# Fitting a minibinder to a helix and its neighbouring loops

How do you hold a surface where small hydrophobic groups sit right beside charged ones? That is the problem at our site on a DUF4136 domain-containing protein from an Acidobacteriota bacterium. A helix presents alanine, leucine and methionine among lysine, arginine and glutamate, with largely nonpolar loops nearby. Covering the greasy parts can pay, but burying a charge without a partner costs energy.

Our target: MRRVAWVVFVSIAIVAGCATKPSELPVRTQYTKDVDFSTLKTFRPAVAIAPEASSHLKYQAMAREVVEEELVTRSYVRLENGTPDFRVRTHLRFRSYESRKLGTDKTTGSPTAAKDDIREATLVVEMLSPVDETVIWTGTVSGFKLDPVKSRSNIKAAAWRLFVEFPPLW

Our starting minibinder, 77 residues long: MSEEEKLREEFEKKFEAFLEELKALKEELKKAGYSKEEIHKALNKVLDAFFEKHLKGGLSVEEVYKFYYKAFKIIES

This is the structural model for those sequences.
Amino acid sequence: MRRVAWVVFVSIAIVAGCATKPSELPVRTQYTKDVDFSTLKTFRPAVAIAPEASSHLKYQAMAREVVEEELVTRSYVRLENGTPDFRVRTHLRFRSYESRKLGTDKTTGSPTAAKDDIREATLVVEMLSPVDETVIWTGTVSGFKLDPVKSRSNIKAAAWRLFVEFPPLW
Amino acid sequence: MSEEEKLREEFEKKFEAFLEELKALKEELKKAGYSKEEIHKALNKVLDAFFEKHLKGGLSVEEVYKFYYKAFKIIES
Repeated sequence: MRRVAWVVFVSIAIVAGCATKPSELPVRTQYTKDVDFSTLKTFRPAVAIAPEASSHLKYQAMAREVVEEELVTRSYVRLENGTPDFRVRTHLRFRSYESRKLGTDKTTGSPTAAKDDIREATLVVEMLSPVDETVIWTGTVSGFKLDPVKSRSNIKAAAWRLFVEFPPLW
Repeated sequence: MSEEEKLREEFEKKFEAFLEELKALKEELKKAGYSKEEIHKALNKVLDAFFEKHLKGGLSVEEVYKFYYKAFKIIES
């Protein structure tokens, strides 16, 4: 009897390059086959990942709220106390891209790039075992924009897109 | 009381007053005829300024998120 305990990550990637619509956003998922995802009903948030900058806290809070709301919409139950069936870890990865303006502060040598420092985000959602915090499912959605007006709706669309893939069939 | 607990209580007091100001600003902008998008943008700017000015420590990331959630209810309602 040989050990074929391969932790097989099944990746589903939709490669759309620079996607501009939610249905075109690149999605990747990975999960372990050790879990029967159809039995999972209850969740609690996992400990938040420390953000790279304090200016990101608003968007990180927003992403976590949106992902948890999507889970509730899909009939999962958030527990306040006790052991859930899984924990959810939500975070955004940012690509900082400064607006390029020519010759703004050429006399001091100090970089004073434009203040628009967030252009593109990746939503990362991880489902963790409540026992040992092993990651049992991971999903990422990349290539969407954040701005003061559309950030919440863009995160909602990303989360919706991602949860088409959760729970994995079979 | 520890320094962190003092900072948390000071932030909490300022934030509760700020929430009332945020609600009032939202209603004022609605009366002035600003679009939903313009109001959303303005309220987010004021929210960003509040946290930049007043968040000095004494709060965990989880606690900061809970304050944001209260503000989001006003902005998104």

Every structure and every verdict on binding here comes from computation, not measurement. A script chooses the replacements, and each candidate is built on and compared with the baseline, the best design so far.

## Helix 3 and the target's helical face

The binder meets the target with its helices 2 and 3. Against this target, our first candidate, E62Q/V64L/F72M, is predicted to be a far worse binder than the baseline. It has no reliable pose, so we can only ask what it disturbs. In the baseline, binder E62 forms a salt bridge with target R64, binder V64 touches target L57, and binder F72 covers target K58, A61 and M62. Losing the charge or the ring could each matter.

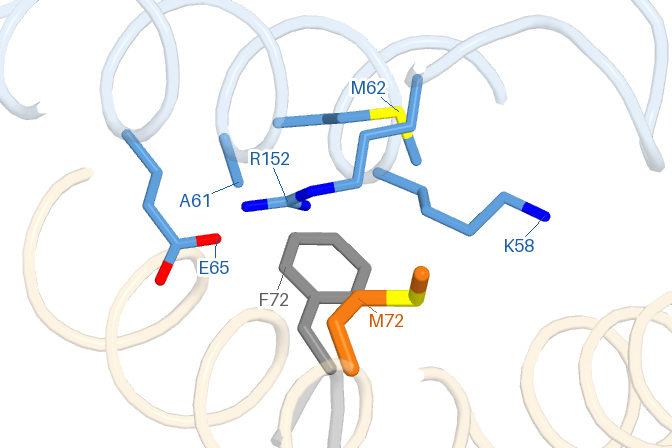
F72M overlaid on the baseline pose near target K58, A61 and M62, with the old side chain gray, the new one orange and target residues blue. Here and below, any dashes link polar atoms that lie close in one sampled model; the text follows the consensus of the predictions, so the two can differ.

Next comes Y34L/Y65F/Y69M, and its predicted effect on binding is unfavorable. Binder position 34 has no steady contact either way. The binder's F65 keeps the tyrosine's partners, target A48, Q60, A61 and R64, and adds L57. Its M69 keeps target E65 but trades A61 for R64. Less cover over that alanine may contribute, though the contacts offer no clear explanation.

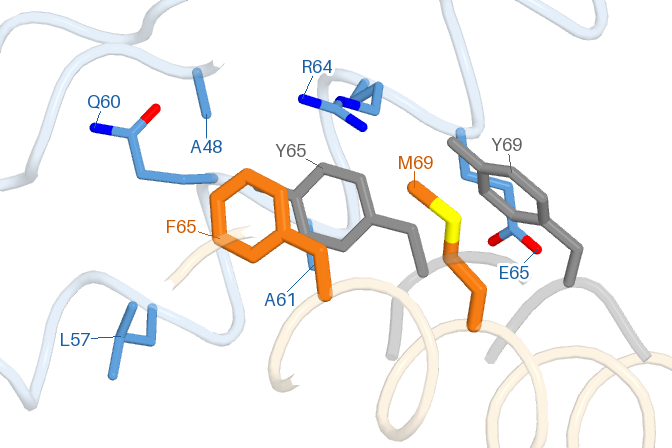
Y65F/Y69M beside target A48, L57, Q60, A61, R64 and E65.

With E37R/Y69V/F72H, the computed affinity falls steeply, and no trustworthy pose emerges. The binder reverses a charge next to target V149, shrinks one ring's worth of side chain to a valine, and makes another ring polar. Both original rings lie against target A61, so I suspect weaker hydrophobic packing there.

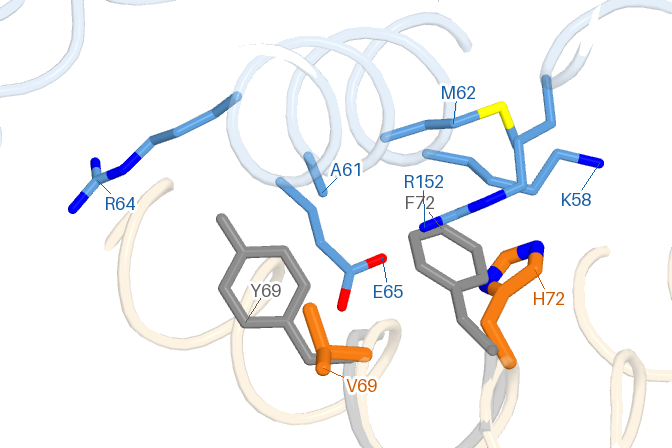
F72H/Y69V overlaid on the baseline pose near target K58, A61, M62 and E65.

## The loops around the target's A48 and V149

Should we adopt K41L/E62D, the target is expected to be held more tightly. The binder's lysine touched target V149, and the leucine contacts P148 as well, a natural match for a nonpolar loop. The shorter acid at binder position 62 keeps both the salt bridge to target R64 and the hydrogen bond to the backbone of target A48, and now also nestles against that alanine. Either replacement could be responsible, and both enter the baseline.

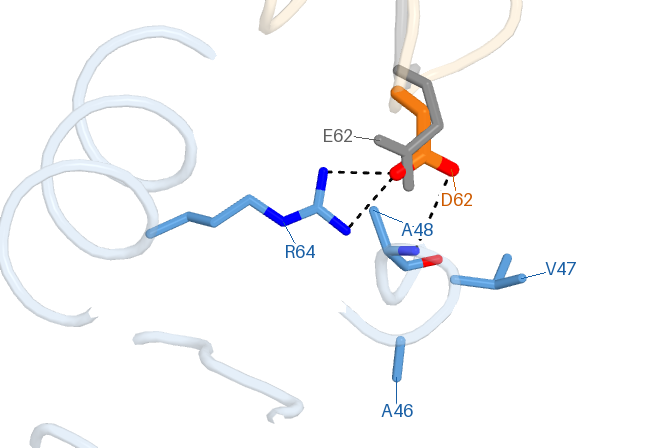
E62D beside target A46, V47, A48 and R64.

Here is the binder carrying D62E/F67Y, which is predicted to underperform the baseline. The glutamate keeps the polar bonds, but both it and binder V61 lose their packing against target A48. Binder position 67 has no steady contact with either ring, so a looser fit at the loop is a plausible cause.

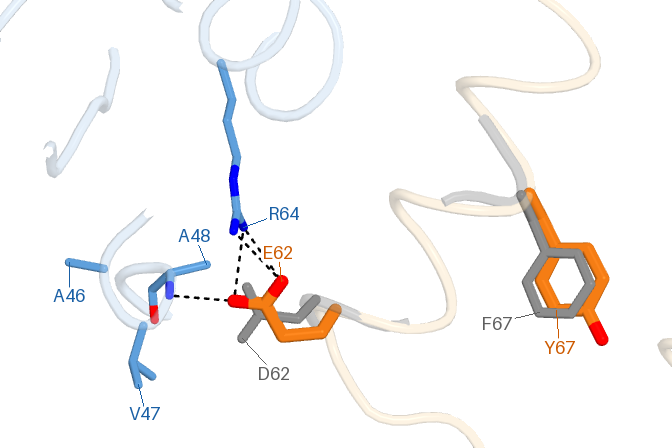
D62E/F67Y, shown with target A46, V47, A48 and R64.

For this target, D62E/K70R/E76D is modelled as a worse binder than the baseline. Binder position 70 stays out of steady contact, while binder D76 gains a salt bridge to target R152 and binder Y65 picks up target L57. Yet the glutamate at 62 again gives up packing on target A48. That recurrence suggests aspartate fits better, although neither candidate tests it alone.

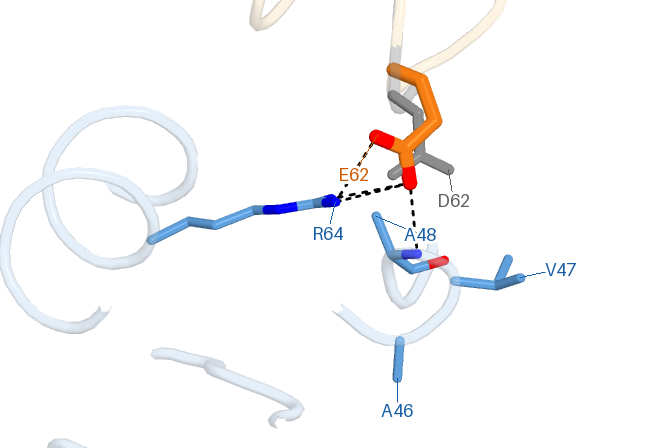
D62E beside target A46, V47, A48 and R64.

## The centre of the interface and its edges

Now take V64I/Y65L/Y69F, whose computed effect is unfavorable for binding. The binder's I64 still touches target L57, and its F69 adds target R64 to the tyrosine's contacts. Its L65, however, no longer reaches target A48 or Q60, perhaps because leucine cannot span what a ring does. Elsewhere, binder V61 gains target A50, while binder E37 and L41 slip off target V149.

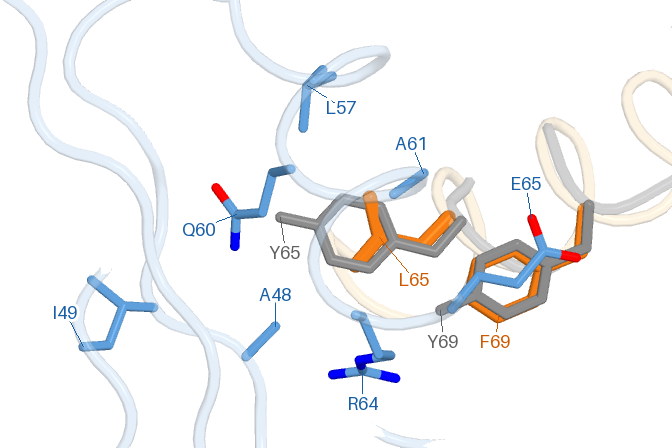
Y65L/Y69F beside target A48, Q60, A61, R64 and E65.

With D48E/Y65K/Y69W, predicted affinity drops sharply, and the pose becomes uncertain. The candidate lengthens the acid that pairs with target K58, enlarges a ring, and puts a lysine where tyrosine lay against target R64. Repulsion between those positive charges is one possibility.

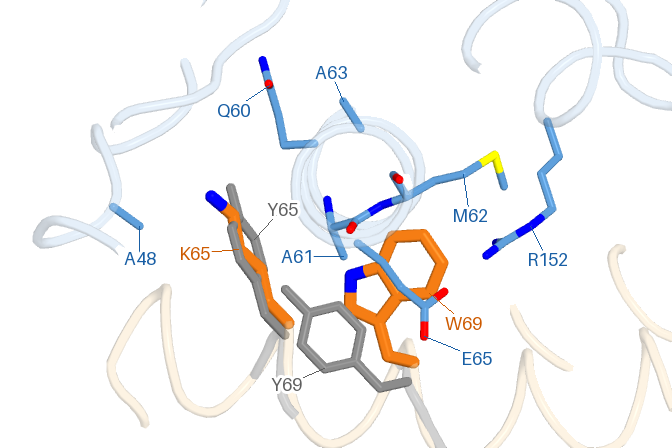
Y65K/Y69W overlaid on the baseline pose near target A48, Q60, A61 and E65.

Should L47W/D62P be adopted, we expect a much weaker hold on the target. There is no dependable pose to inspect. Binder L47 only grazes target K58, and tryptophan may be too bulky there. Proline removes the acid that pairs with target R64 and could also distort helix 3.

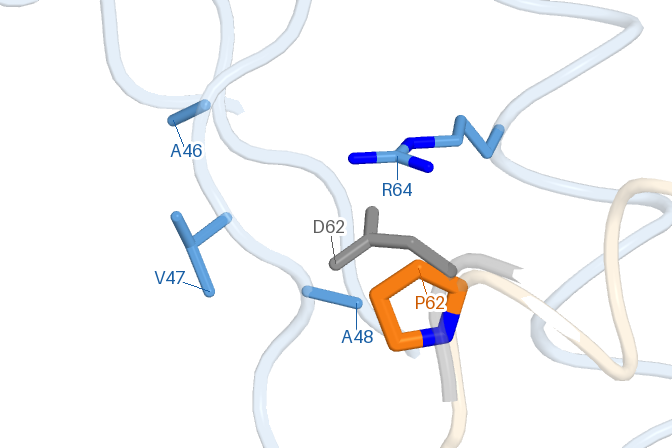
D62P overlaid on the baseline pose near target A46, V47, A48 and R64.

Here is the binder with H40L/A49E/E76D, which is predicted to outperform the baseline. The binder's histidine rested on target V149, whereas the leucine merely brushes P148 and V149. Binder position 49 has no steady contact before or after. The clearest gain is binder D76, which adds a salt bridge to its packing on target R152. That bridge may help, but it also appeared in the weaker D62E/K70R/E76D, so it guarantees nothing. All three replacements go into the baseline.

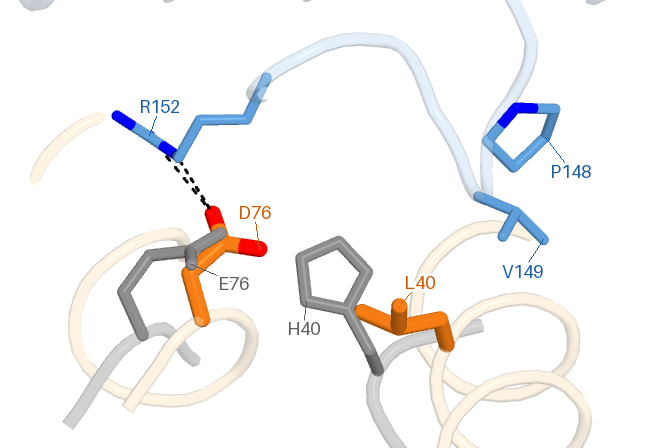
E76D/H40L beside target R152, P148 and V149.

## Helix 2 and the target's K58

Toward this target, L41I/N44H is predicted to be about as good a binder as the baseline. The isoleucine keeps target V149 but loses P148. The histidine, like the asparagine, hydrogen-bonds to target K58 and touches P148, and it also packs against that lysine. Gain and loss may cancel, and the baseline stays.

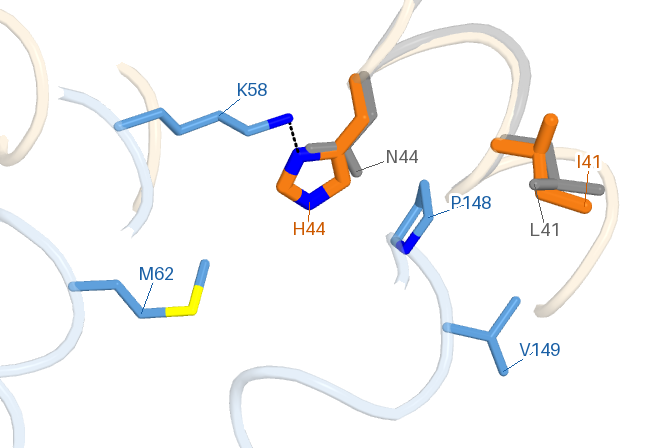
N44H/L41I beside target K58, M62, P148 and V149.

For N44D/V46A/V61I, the modelled effect on binding is roughly neutral. Binder D44 turns the hydrogen bond with target K58 into a salt bridge, and position 46 remains without steady contact. Binder I61 extends beyond target A48 to A50 and P51. Meanwhile binder L40 settles on target V149, and binder D62 loses its packing on target A48. Extra contacts need not mean a better prediction, and we keep the baseline.

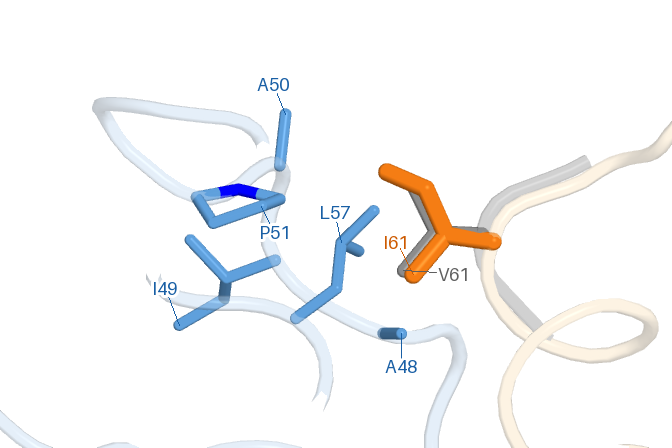
V61I beside target A48, I49, A50 and P51.

With L40E/D48K, the expected affinity plunges, and no convincing pose remains. The binder now offers a lysine to target K58 in place of an acid, and a charge to the nonpolar P148 and V149. Both look like chemical mismatches, but we cannot divide the blame.

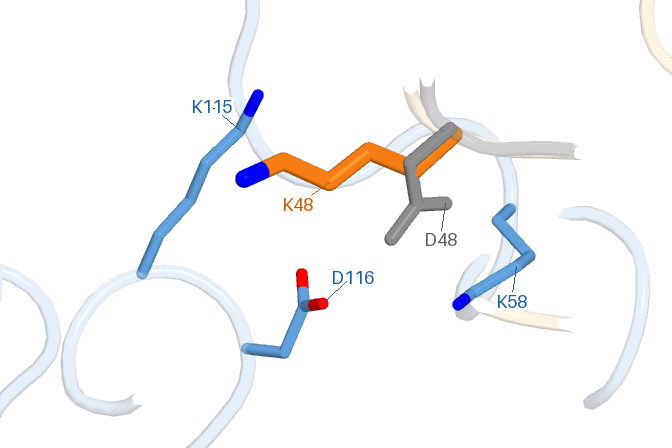
D48K overlaid on the baseline pose near target K58, K115 and D116.

## The rings of helix 3

Should we take D62M/Y65Q/Y68F, the target is predicted to be held far more weakly. The methionine moves to target P45 and V47, giving up the bonds to A48 and R64. The glutamine hydrogen-bonds to target R64 but loses A48 and Q60. Binder F68 keeps the tyrosine's contacts with target L57, K58 and A61, so the other two replacements are the likelier causes.

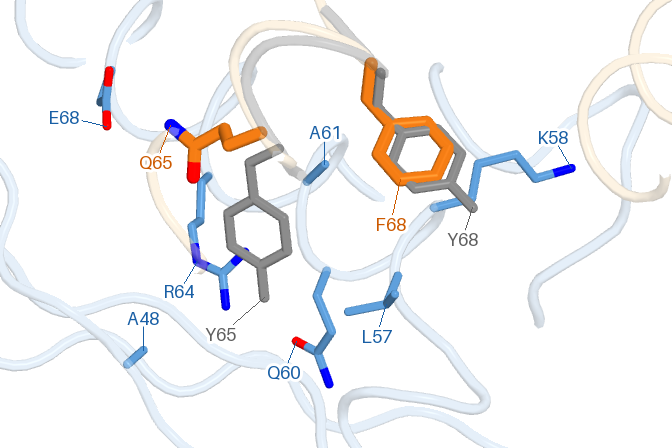
Y65Q/Y68F beside target A48, L57, K58, Q60, A61 and R64.

Here is the binder bearing N44G/Y65F/F72H, which falls far short of the baseline in predicted binding. Its pose is unreliable. Glycine removes the side chain that bonds to target K58 and tends to loosen helices. Binder position 65 loses its hydroxyl, and position 72 again becomes polar beside target M62, which may weaken packing.

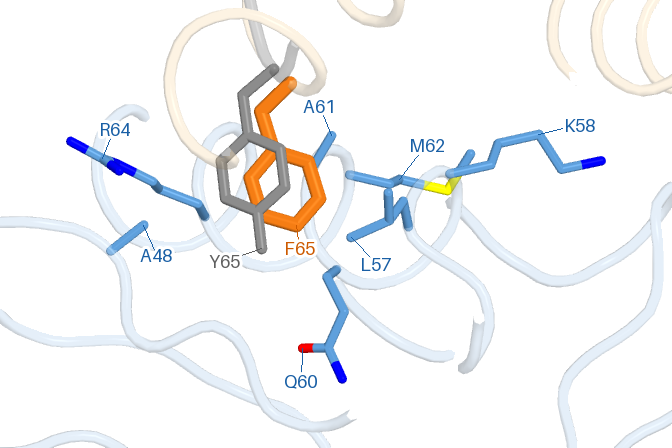
Y65F overlaid on the baseline pose near target A48, Q60, A61 and R64.

Against this target, E52D/Y68L/Y69W is computed to be a much worse binder than the baseline. Binder D52 newly skims target S54, and binder L68 loses target K58. The tryptophan gains target R64 and a hydrogen bond to the backbone of target A61. But binder D62 and Y65 both let go of target A48, as though the reshaped helix face sits differently against the loop.

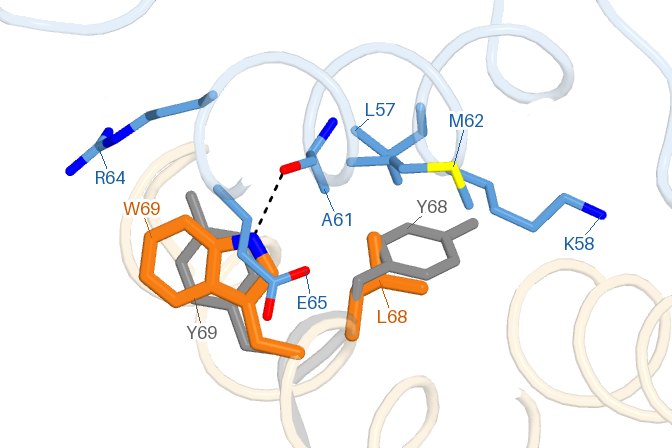
Y69W/Y68L beside target L57, K58, A61, R64 and E65.

## The interface as a whole

The best design carries H40L/K41L/A49E/E62D/E76D. It is predicted to bind far better than the starting design, with a confidently modelled interface.

Its sequence: MSEEEKLREEFEKKFEAFLEELKALKEELKKAGYSKEEILLALNKVLDEFFEKHLKGGLSVDEVYKFYYKAFKIIDS

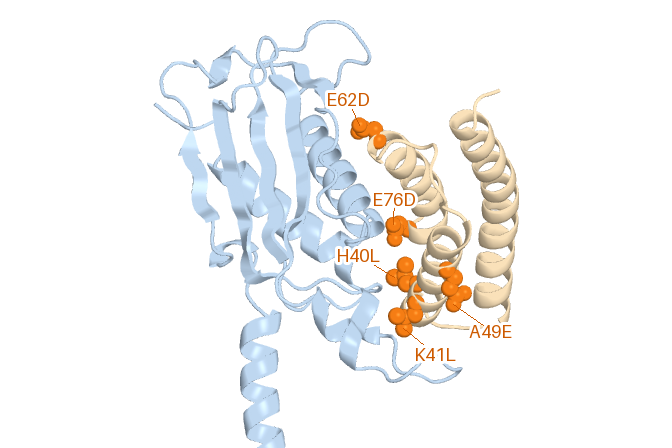
The final complex, with the target pale blue, the binder pale orange and the side chains that differ from the start as orange spheres.

So what does this target want? Remembering that no replacement is tested alone, the predictions favor an aromatic centre: binder Y65, Y68, Y69 and F72 surrounding target A61 and lying along the neighbouring side chains. Every candidate that alters these rings fares worse.

Around that centre, they favor acids facing the target's positive charges: binder D48 for target K58, D62 for target R64 and the A48 backbone, and D76 for target R152. For the loops, they favor nonpolar side chains, with binder L41 on target P148 and V149, and binder V61 on target A48. Binder position 44 appears to accept several polar partners for target K58, and isoleucine seems tolerable at binder 41 and 61.

The predictions argue against shrinking the rings or making them polar, setting lysine opposite the target's basic residues, putting proline or glycine into these helix contacts, and giving up the short acid at binder position 62.